# Nanobody replacements against a DUF6922 domain

The target is a DUF6922 domain-containing protein from the Microgenomates group, and the sequence used may be just one domain of it. The site is a helical surface bordered by loops, with a mix of aromatic, aliphatic and basic side chains.

Target sequence: MGMVPKRLQAVLWSVGTDKLDLQRDKDYIIHQILAYGRWEDIKWLFSTYGMSQVKDVFVKHPAKDYYPAGFKFVSKILLRVGDALDFQKYDRFAPRVIG

The binder is a 123-residue nanobody (VHH). Numbering runs sequentially along each chain and follows no antibody scheme.

Starting design: QVQLQESGGGLVQPGGSLRLSCAASGDTSNLFLSGWYRQAPGHQRELVAVKYFDGETDYTESVKGRFTISRDNARKMVYLQMNSLKPEDTAVYYCNALTFRGRGRGNDGDKYWGQGTQVTVSS

The predicted pose of the binder on its target:
């Protein structure tokens, strides 16, 4: 069991870090840090969830948080899971699907 | 605010070896030294070797078995050991770093390149 460090508040701007839960808010925390985190935040992310869980969330639970270059970096370089992924599901500027 | 300095290039005979070094200086707190690229005259810059965050490596096919990338995160150094050099390895070699600035900008990484170091493999 761990808590979300206060230093991540600048990256996790939607909810106070004292109100975040590592398991309940996992998808939000992972995507926010992958999309906007500093290198130290990304290292914390990997040490907290493990590479396997981070990859799983990124692939199976996409979020529209990414600029095109950021998606390419995260998918191809950082996580190396980019084959067959549809960028439209991650594109910050793509129309959202209601429902 | 970041400077990358490659060193270790030079003129070498076919079959010879060189070890390239790249040092990062300046505001390095959010840098990740990712690997090595090269550019021959009239060609686009191409990937040579990368060492990923999880420690795995990838090499362009023409250098596999001959080149070895390594990284010293504490000293902010990345190295390329080049063995069994061939004339087709002649190029300017560049190290590459990525920045993780975060917030507002997104994690596309500003790419940083050094001035390059010339490697020439010739009789």
């Amino acid at each position: 069991m761990g808590m979300v460090p206060k230093r991540l508040q600048a990256v996790l701007w939607s909810v106070g870090t004292d109100k975040l839960d590592l398991q309940r808010d996992k998808d939000y925390i992972i995507h926010q840090i992958l999309a906007y985190g500093r290198w130290e935040d990304i290292k914390w992310l990997f040490s907290t969830y493990g590479m396997s869980q981070v990859k799983d969330v990124f692939v199976k639970h996409p979020a529209k948080d990414y600029y095109p270059a950021g998606f390419k970096f995260v998918s191809k370089i950082l996580l190396r899971v980019g084959d067959a992924l549809d960028f439209q599901k991650y594109d910050r500027f793509a129309p959202r699907v209601i429902g | 605010q970041v400077q990358l300095q490659e060193s270790g290039g030079g003129l070498v005979q076919p079959g010879g070896s060189l070890r390239l070094s790249c040092a990062a200086s300046g505001d390095t707190s959010n840098l990740f030294l990712s690997g090595w690229y090269r550019q021959a005259p009239g060609h686009q810059r191409e990937l040579v070797a990368v060492k990923y965050f999880d420690g795995e490596t990838d090499y362009t096919e023409s250098v596999k078995g001959r080149f070895t990338i390594s990284r010293d995160n504490a000293r902010k150094m990345v190295y390329l050991q080049m063995n069994s050099l061939k004339p087709e390895d002649t190029a300017v070699y560049y190290c590459n770093a990525l920045t993780f600035r975060g917030r507002g900008r997104g994690n596309d990484g500003d790419k940083y390149w050094g001035q390059g170091t010339q490697v020439t493999v010739s009789s």

Nothing here is measured: the structures are predictions, and each outcome comes from comparing how well the modelled interfaces score. Every trial modifies the working design, meaning the best one so far.

## Trial 1: G109→Y

G109 sits in the binder's CDR3. The starting design has no reliably modelled pose, so no contacts can be assigned to this glycine.

With tyrosine there, predicted affinity rises sharply. Y109 lies against the target's F73 and I77, and its ring probably gives these hydrophobic helix residues a partner that glycine cannot supply. This becomes the working design.

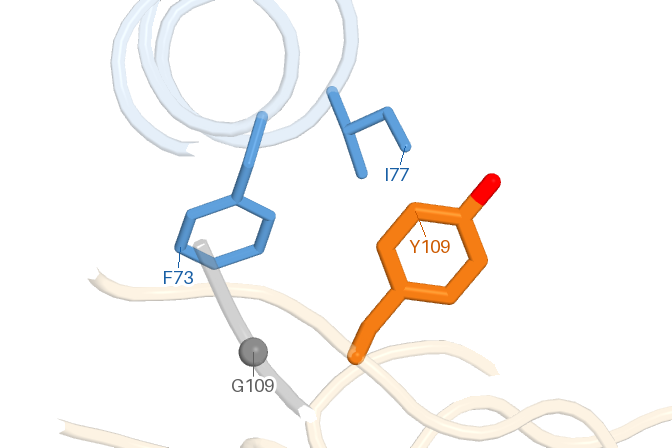
G109→Y beside target F73 and I77, with the old side chain gray, the new one orange and target residues blue. Dashes in these pictures mark polar contacts in a single prediction; the text goes by what most predictions agree on, which may be fewer bonds.

## Trial 2: F32→Y and Y109→Q

In CDR1, F32 rests against target W39, F73 and I77, while Y109 in CDR3 shares F73 and I77.

Predicted affinity falls steeply, and the pair is dropped. The complex no longer has a dependable pose. Both replacements bring more polarity to the same hydrophobic patch, which may be the trouble, though their effects cannot be separated.

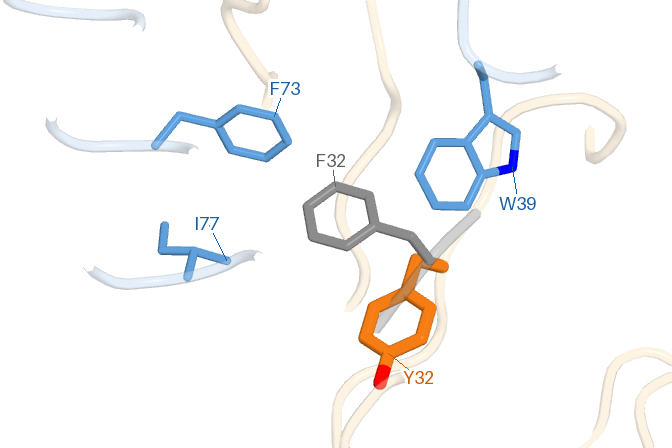
F32→Y laid onto the earlier design's pose, with target W39, F73 and I77.

## Trial 3: R103→G and R105→P

Both arginines belong to CDR3. R103 has no consistent contact with the target, and R105 only grazes its Y67.

The result is essentially unchanged predicted affinity, so the working design stays. P105 packs against Y67, while G103 makes no lasting contact. Neither arginine side chain seems essential at this stage.

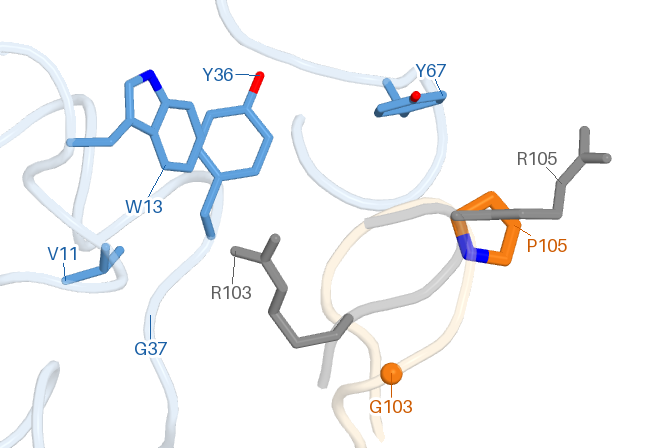
R105→P and R103→G, with target V11, W13, Y36, G37 and Y67.

## Trial 4: T99→V

This replacement swaps a hydroxyl for a methyl at a CDR3 position with no stable target contact.

Predicted affinity holds steady, and T99 stays. Valine does not engage the target either, so the extra hydrophobicity presumably has nothing to act on.

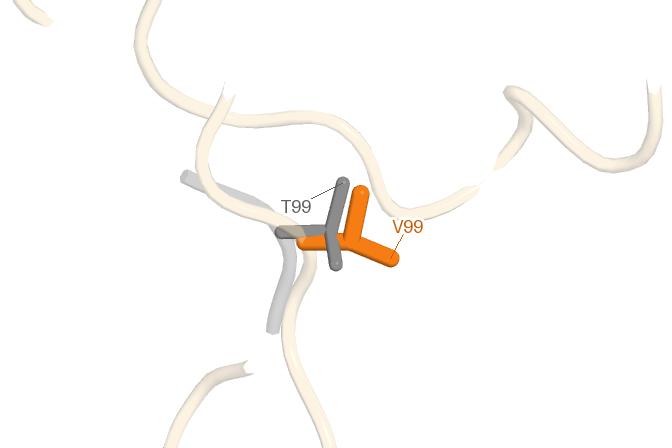
T99→V, with no target residue near enough to draw.

## Trial 5: L98→V

L98 in CDR3 just brushes target I77.

Shortening it leaves predicted affinity about level, and leucine is retained. V98 loses that touch. Elsewhere, the binder's N107 gives up its packing on target F73 and its hydrogen bonds to the L34 and G37 backbone, while the binder's R103 bonds to the backbone of L34, A35 and G37. One loop residue may be compensating for another.

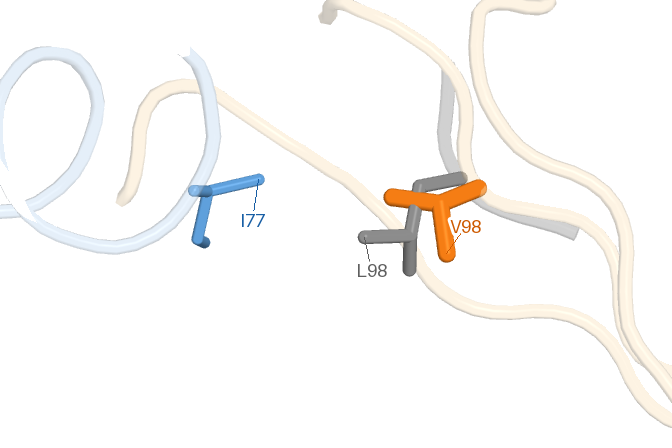
L98→V beside target I77.

## Trial 6: G106→Y

G106, also in CDR3, makes only glancing contact with target Y67.

There is no real movement in predicted affinity, and the replacement is not kept. Y106 does pack against target Y67, A69 and G70, so added contact alone is no guarantee of a gain. Losing glycine's backbone freedom might offset the packing.

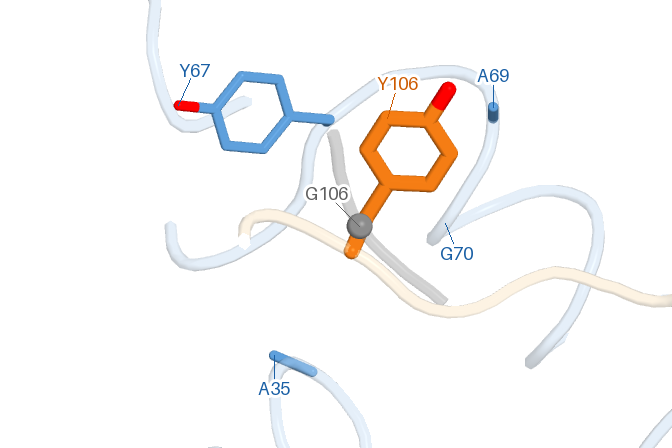
G106→Y with target A35, Y67, A69 and G70.

## Trial 7: N107→P

N107 in CDR3 hydrogen-bonds to the backbone of target L34 and G37 and leans on F73.

Predicted affinity rises, and P107 joins the working design. Proline gives up those hydrogen bonds and nestles against target A35, G70 and F73. Its compact, nonpolar ring likely suits this surface, and it may also stiffen the loop in a useful shape.

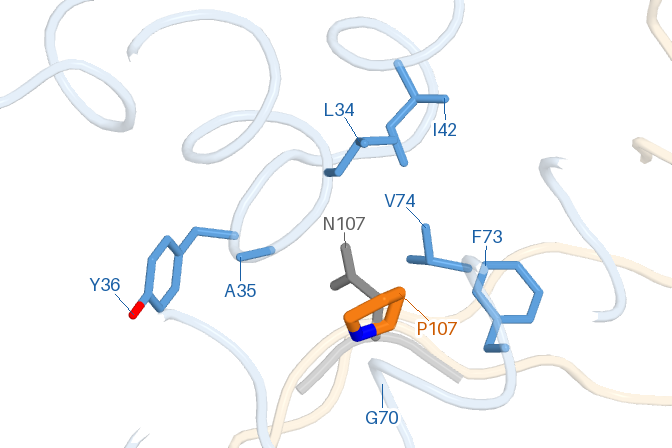
N107→P among target L34, A35, Y36, I42, G70, F73 and V74.

## Trial 8: Y52→N

Y52 in CDR2 lies against target R80, a common pairing of an aromatic ring with arginine.

This single replacement makes predicted affinity fall a long way, so tyrosine stays. N52 still touches R80, and the binder's D58 gains a salt bridge to it. However, the binder's F32 loses target F73 and I77, and its F100 loses R38. The tyrosine ring appears to help seat the wider interface.

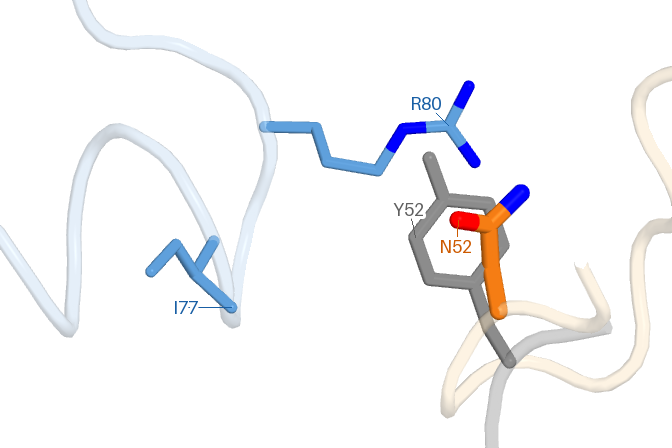
Y52→N near target I77 and R80.

## Trial 9: S29→L and D108→H

S29 in CDR1 skims target W39 and E40, and D108 in CDR3 skims F73.

Together the replacements make predicted affinity fall, and neither is kept. L29 lightly touches target W39 and K43, and H108 remains marginal at F73. These faint contacts do not explain the loss.

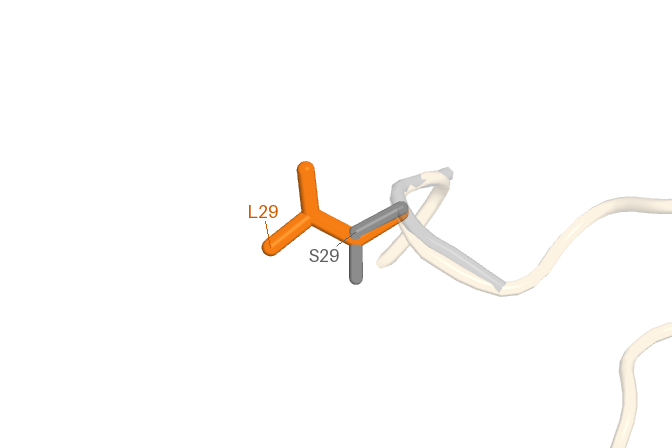
S29→L, with no target residue close enough to show.

## Trial 10: D54→I and P107→Q

D54 in CDR2 forms a salt bridge with target R80 and packs against M51. P107 in CDR3 contacts target A35, G70 and F73.

Predicted affinity falls, leaving the working design as it was. I54 contacts target F46 and M51 but cannot form the salt bridge. Q107 hydrogen-bonds to the target backbone at I33, L34 and G37 and packs against L34, A35, Y36 and F73.

The binder's Y52 also gains a hydrogen bond to R80, while its F53 trades target M51 and L78 for K43. The lost charge pair, the shifted F53 or the missing proline could each outweigh the new bonds.

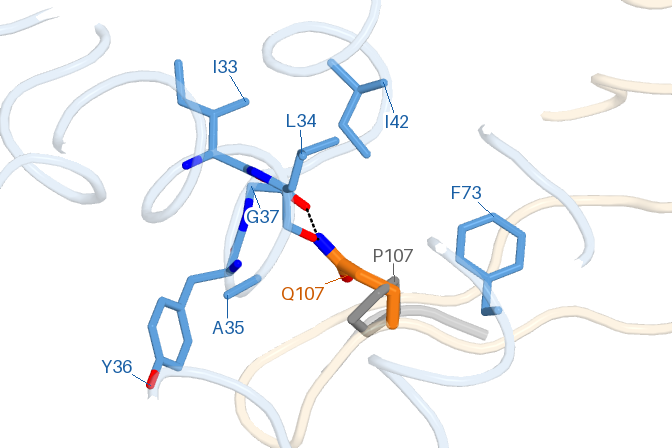
P107→Q with target I33, L34, A35, Y36, G37, I42 and F73.

## Trial 11: N30→H and F100→L

N30 in CDR1 sits at the edge of target W39. F100 in CDR3 is far more engaged, contacting target R38, W39, I42 and F73.

A large fall in predicted affinity follows, and both are discarded. No reliable pose remains. Leucine may be unable to fill the space of the phenyl ring, but H30 could also contribute.

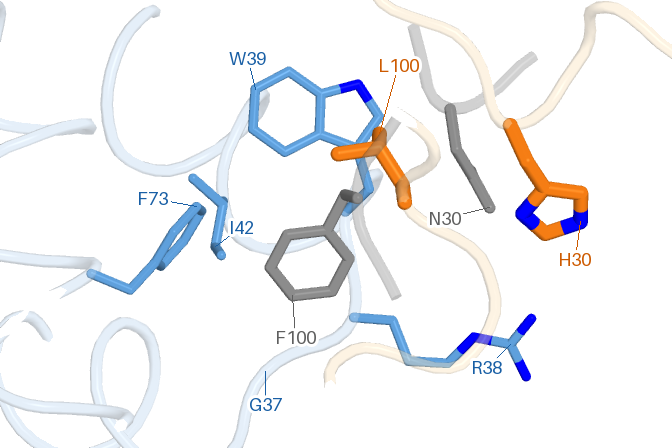
F100→L and N30→H overlaid on the earlier design's pose, with target G37, R38, W39, I42 and F73.

## Trial 12: S29→F and G106→R

In the working design, CDR1's S29 grazes target W39 and E40, and CDR3's G106 now grazes A35.

Predicted affinity falls with this pair, which is set aside. F29 only brushes target W39, E40 and K43, and R106 finds no steady partner. Both add bulk without firm packing, though the contacts give no clear cause for the decline.

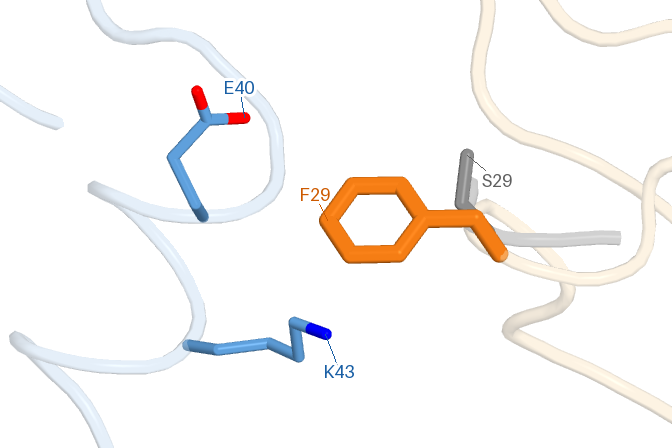
S29→F near target E40 and K43.

## Trial 13: S29→W and Y52→D

S29 has its light CDR1 contact with target W39 and E40, and Y52 in CDR2 rests on R80.

Here predicted affinity falls heavily, and the working design stands. The variant has no trustworthy pose, although aspartate might seem a natural partner for arginine. Losing the ring at 52 is the likelier cause given trial 8, but W29 cannot be cleared.

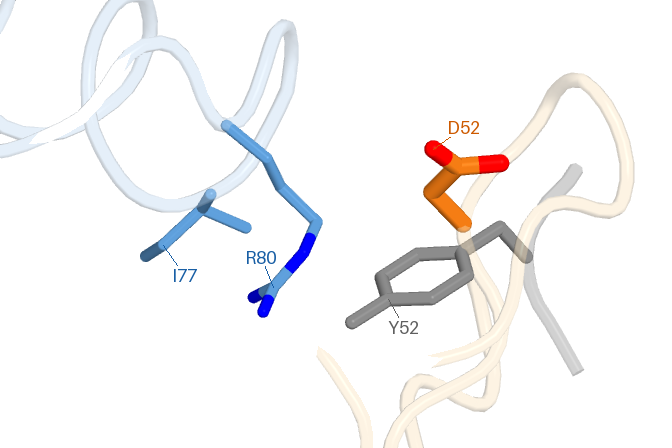
Y52→D beside target I77 and R80.

## Trial 14: F32→V and G102→L

F32 in CDR1 covers target W39, F73 and I77. G102 in CDR3 has no regular contact.

Predicted affinity rises, and both replacements are carried forward. V32 keeps W39 and F73, and L102 reaches target R38. Target I77 passes from binder residues 32 and 109 to L98, while P107 leaves target G70 and gains Y36 and I42. A smaller hydrophobic residue at 32 may let CDR3 settle differently, but the gain belongs to the pair.

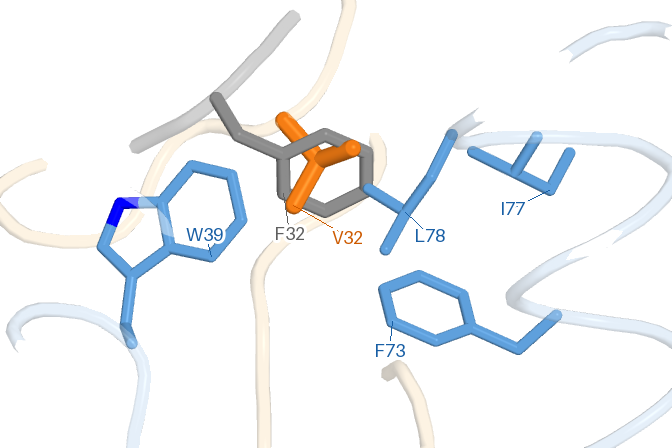
F32→V with target W39, F73, I77 and L78.

## Trial 15: T57→I

T57 is a CDR2 residue that makes no sustained contact with the target.

Predicted affinity is much the same, so threonine remains. I57 is equally uninvolved, which probably explains the flat result.

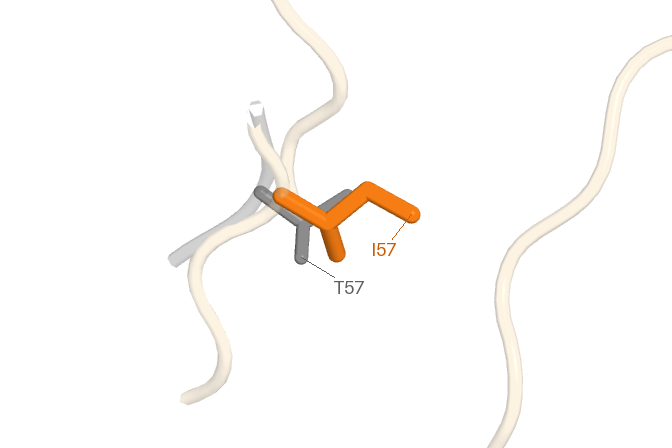
T57→I, with no target residue within drawing range.

## Trial 16: L33→S and R105→G

The binder's L33, in CDR1, packs against target I77, and its R105, in CDR3, now packs against Y67.

Predicted affinity rises, making this the working design. S33 has no steady contact, and L102 lets go of target R38. Meanwhile, the backbone of G105 hydrogen-bonds to target R92, and the backbones of G106 and P107 bond to target Y67. Glycine's flexibility plausibly lets the loop approach these partners, although S33 was not tested separately.

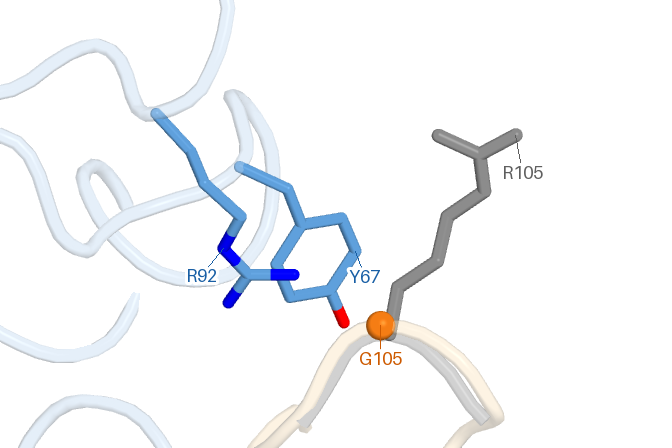
R105→G with target Y67 and R92.

## The best design and what the target wants

The design from trial 16 is the best overall, carrying F32→V, L33→S, G102→L, R105→G, N107→P and G109→Y. Its predicted affinity is far above the start's, and its interface is modelled with confidence.

Final design: QVQLQESGGGLVQPGGSLRLSCAASGDTSNLVSSGWYRQAPGHQRELVAVKYFDGETDYTESVKGRFTISRDNARKMVYLQMNSLKPEDTAVYYCNALTFRLRGGGPDYDKYWGQGTQVTVSS

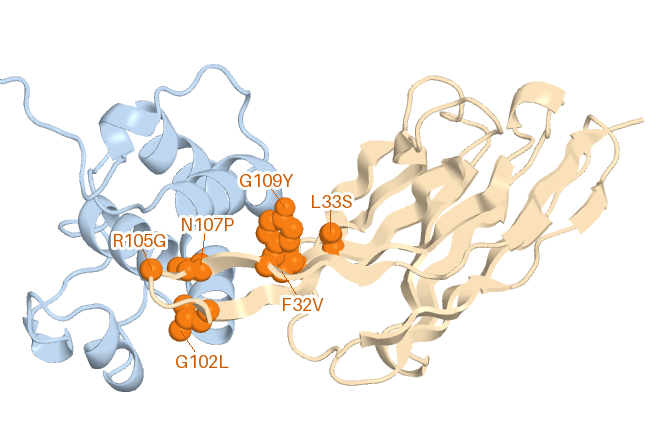
The final complex, with the target pale blue, the binder pale orange and side chains that differ from the start as orange spheres.

The predictions favor hydrophobic cover for the target's W39, I42, F73 and I77. The binder supplies it with aromatic rings at 100 and 109, aliphatic side chains at 32 and 98, and a compact proline at 107. Of these, Y109 and P107 each gave a gain on their own. F53 extends the cover to target F46, M51 and L78, though it was never replaced.

Around target R80, the predictions favor an aromatic residue at binder position 52, with the acidic D54 and E56 forming salt bridges alongside. Near target Y67 and R92, the best design uses glycines at 105 and 106 and makes its hydrogen bonds through the backbone.

The predictions most clearly disfavor small polar residues at binder position 52. From paired replacements only, they also caution against added polarity at 32 and 109, losing the ring at 100, losing the acid at 54, and bulk at 29. Extra hydrophobicity at 57 or 99, which do not engage the target, brings no predicted benefit.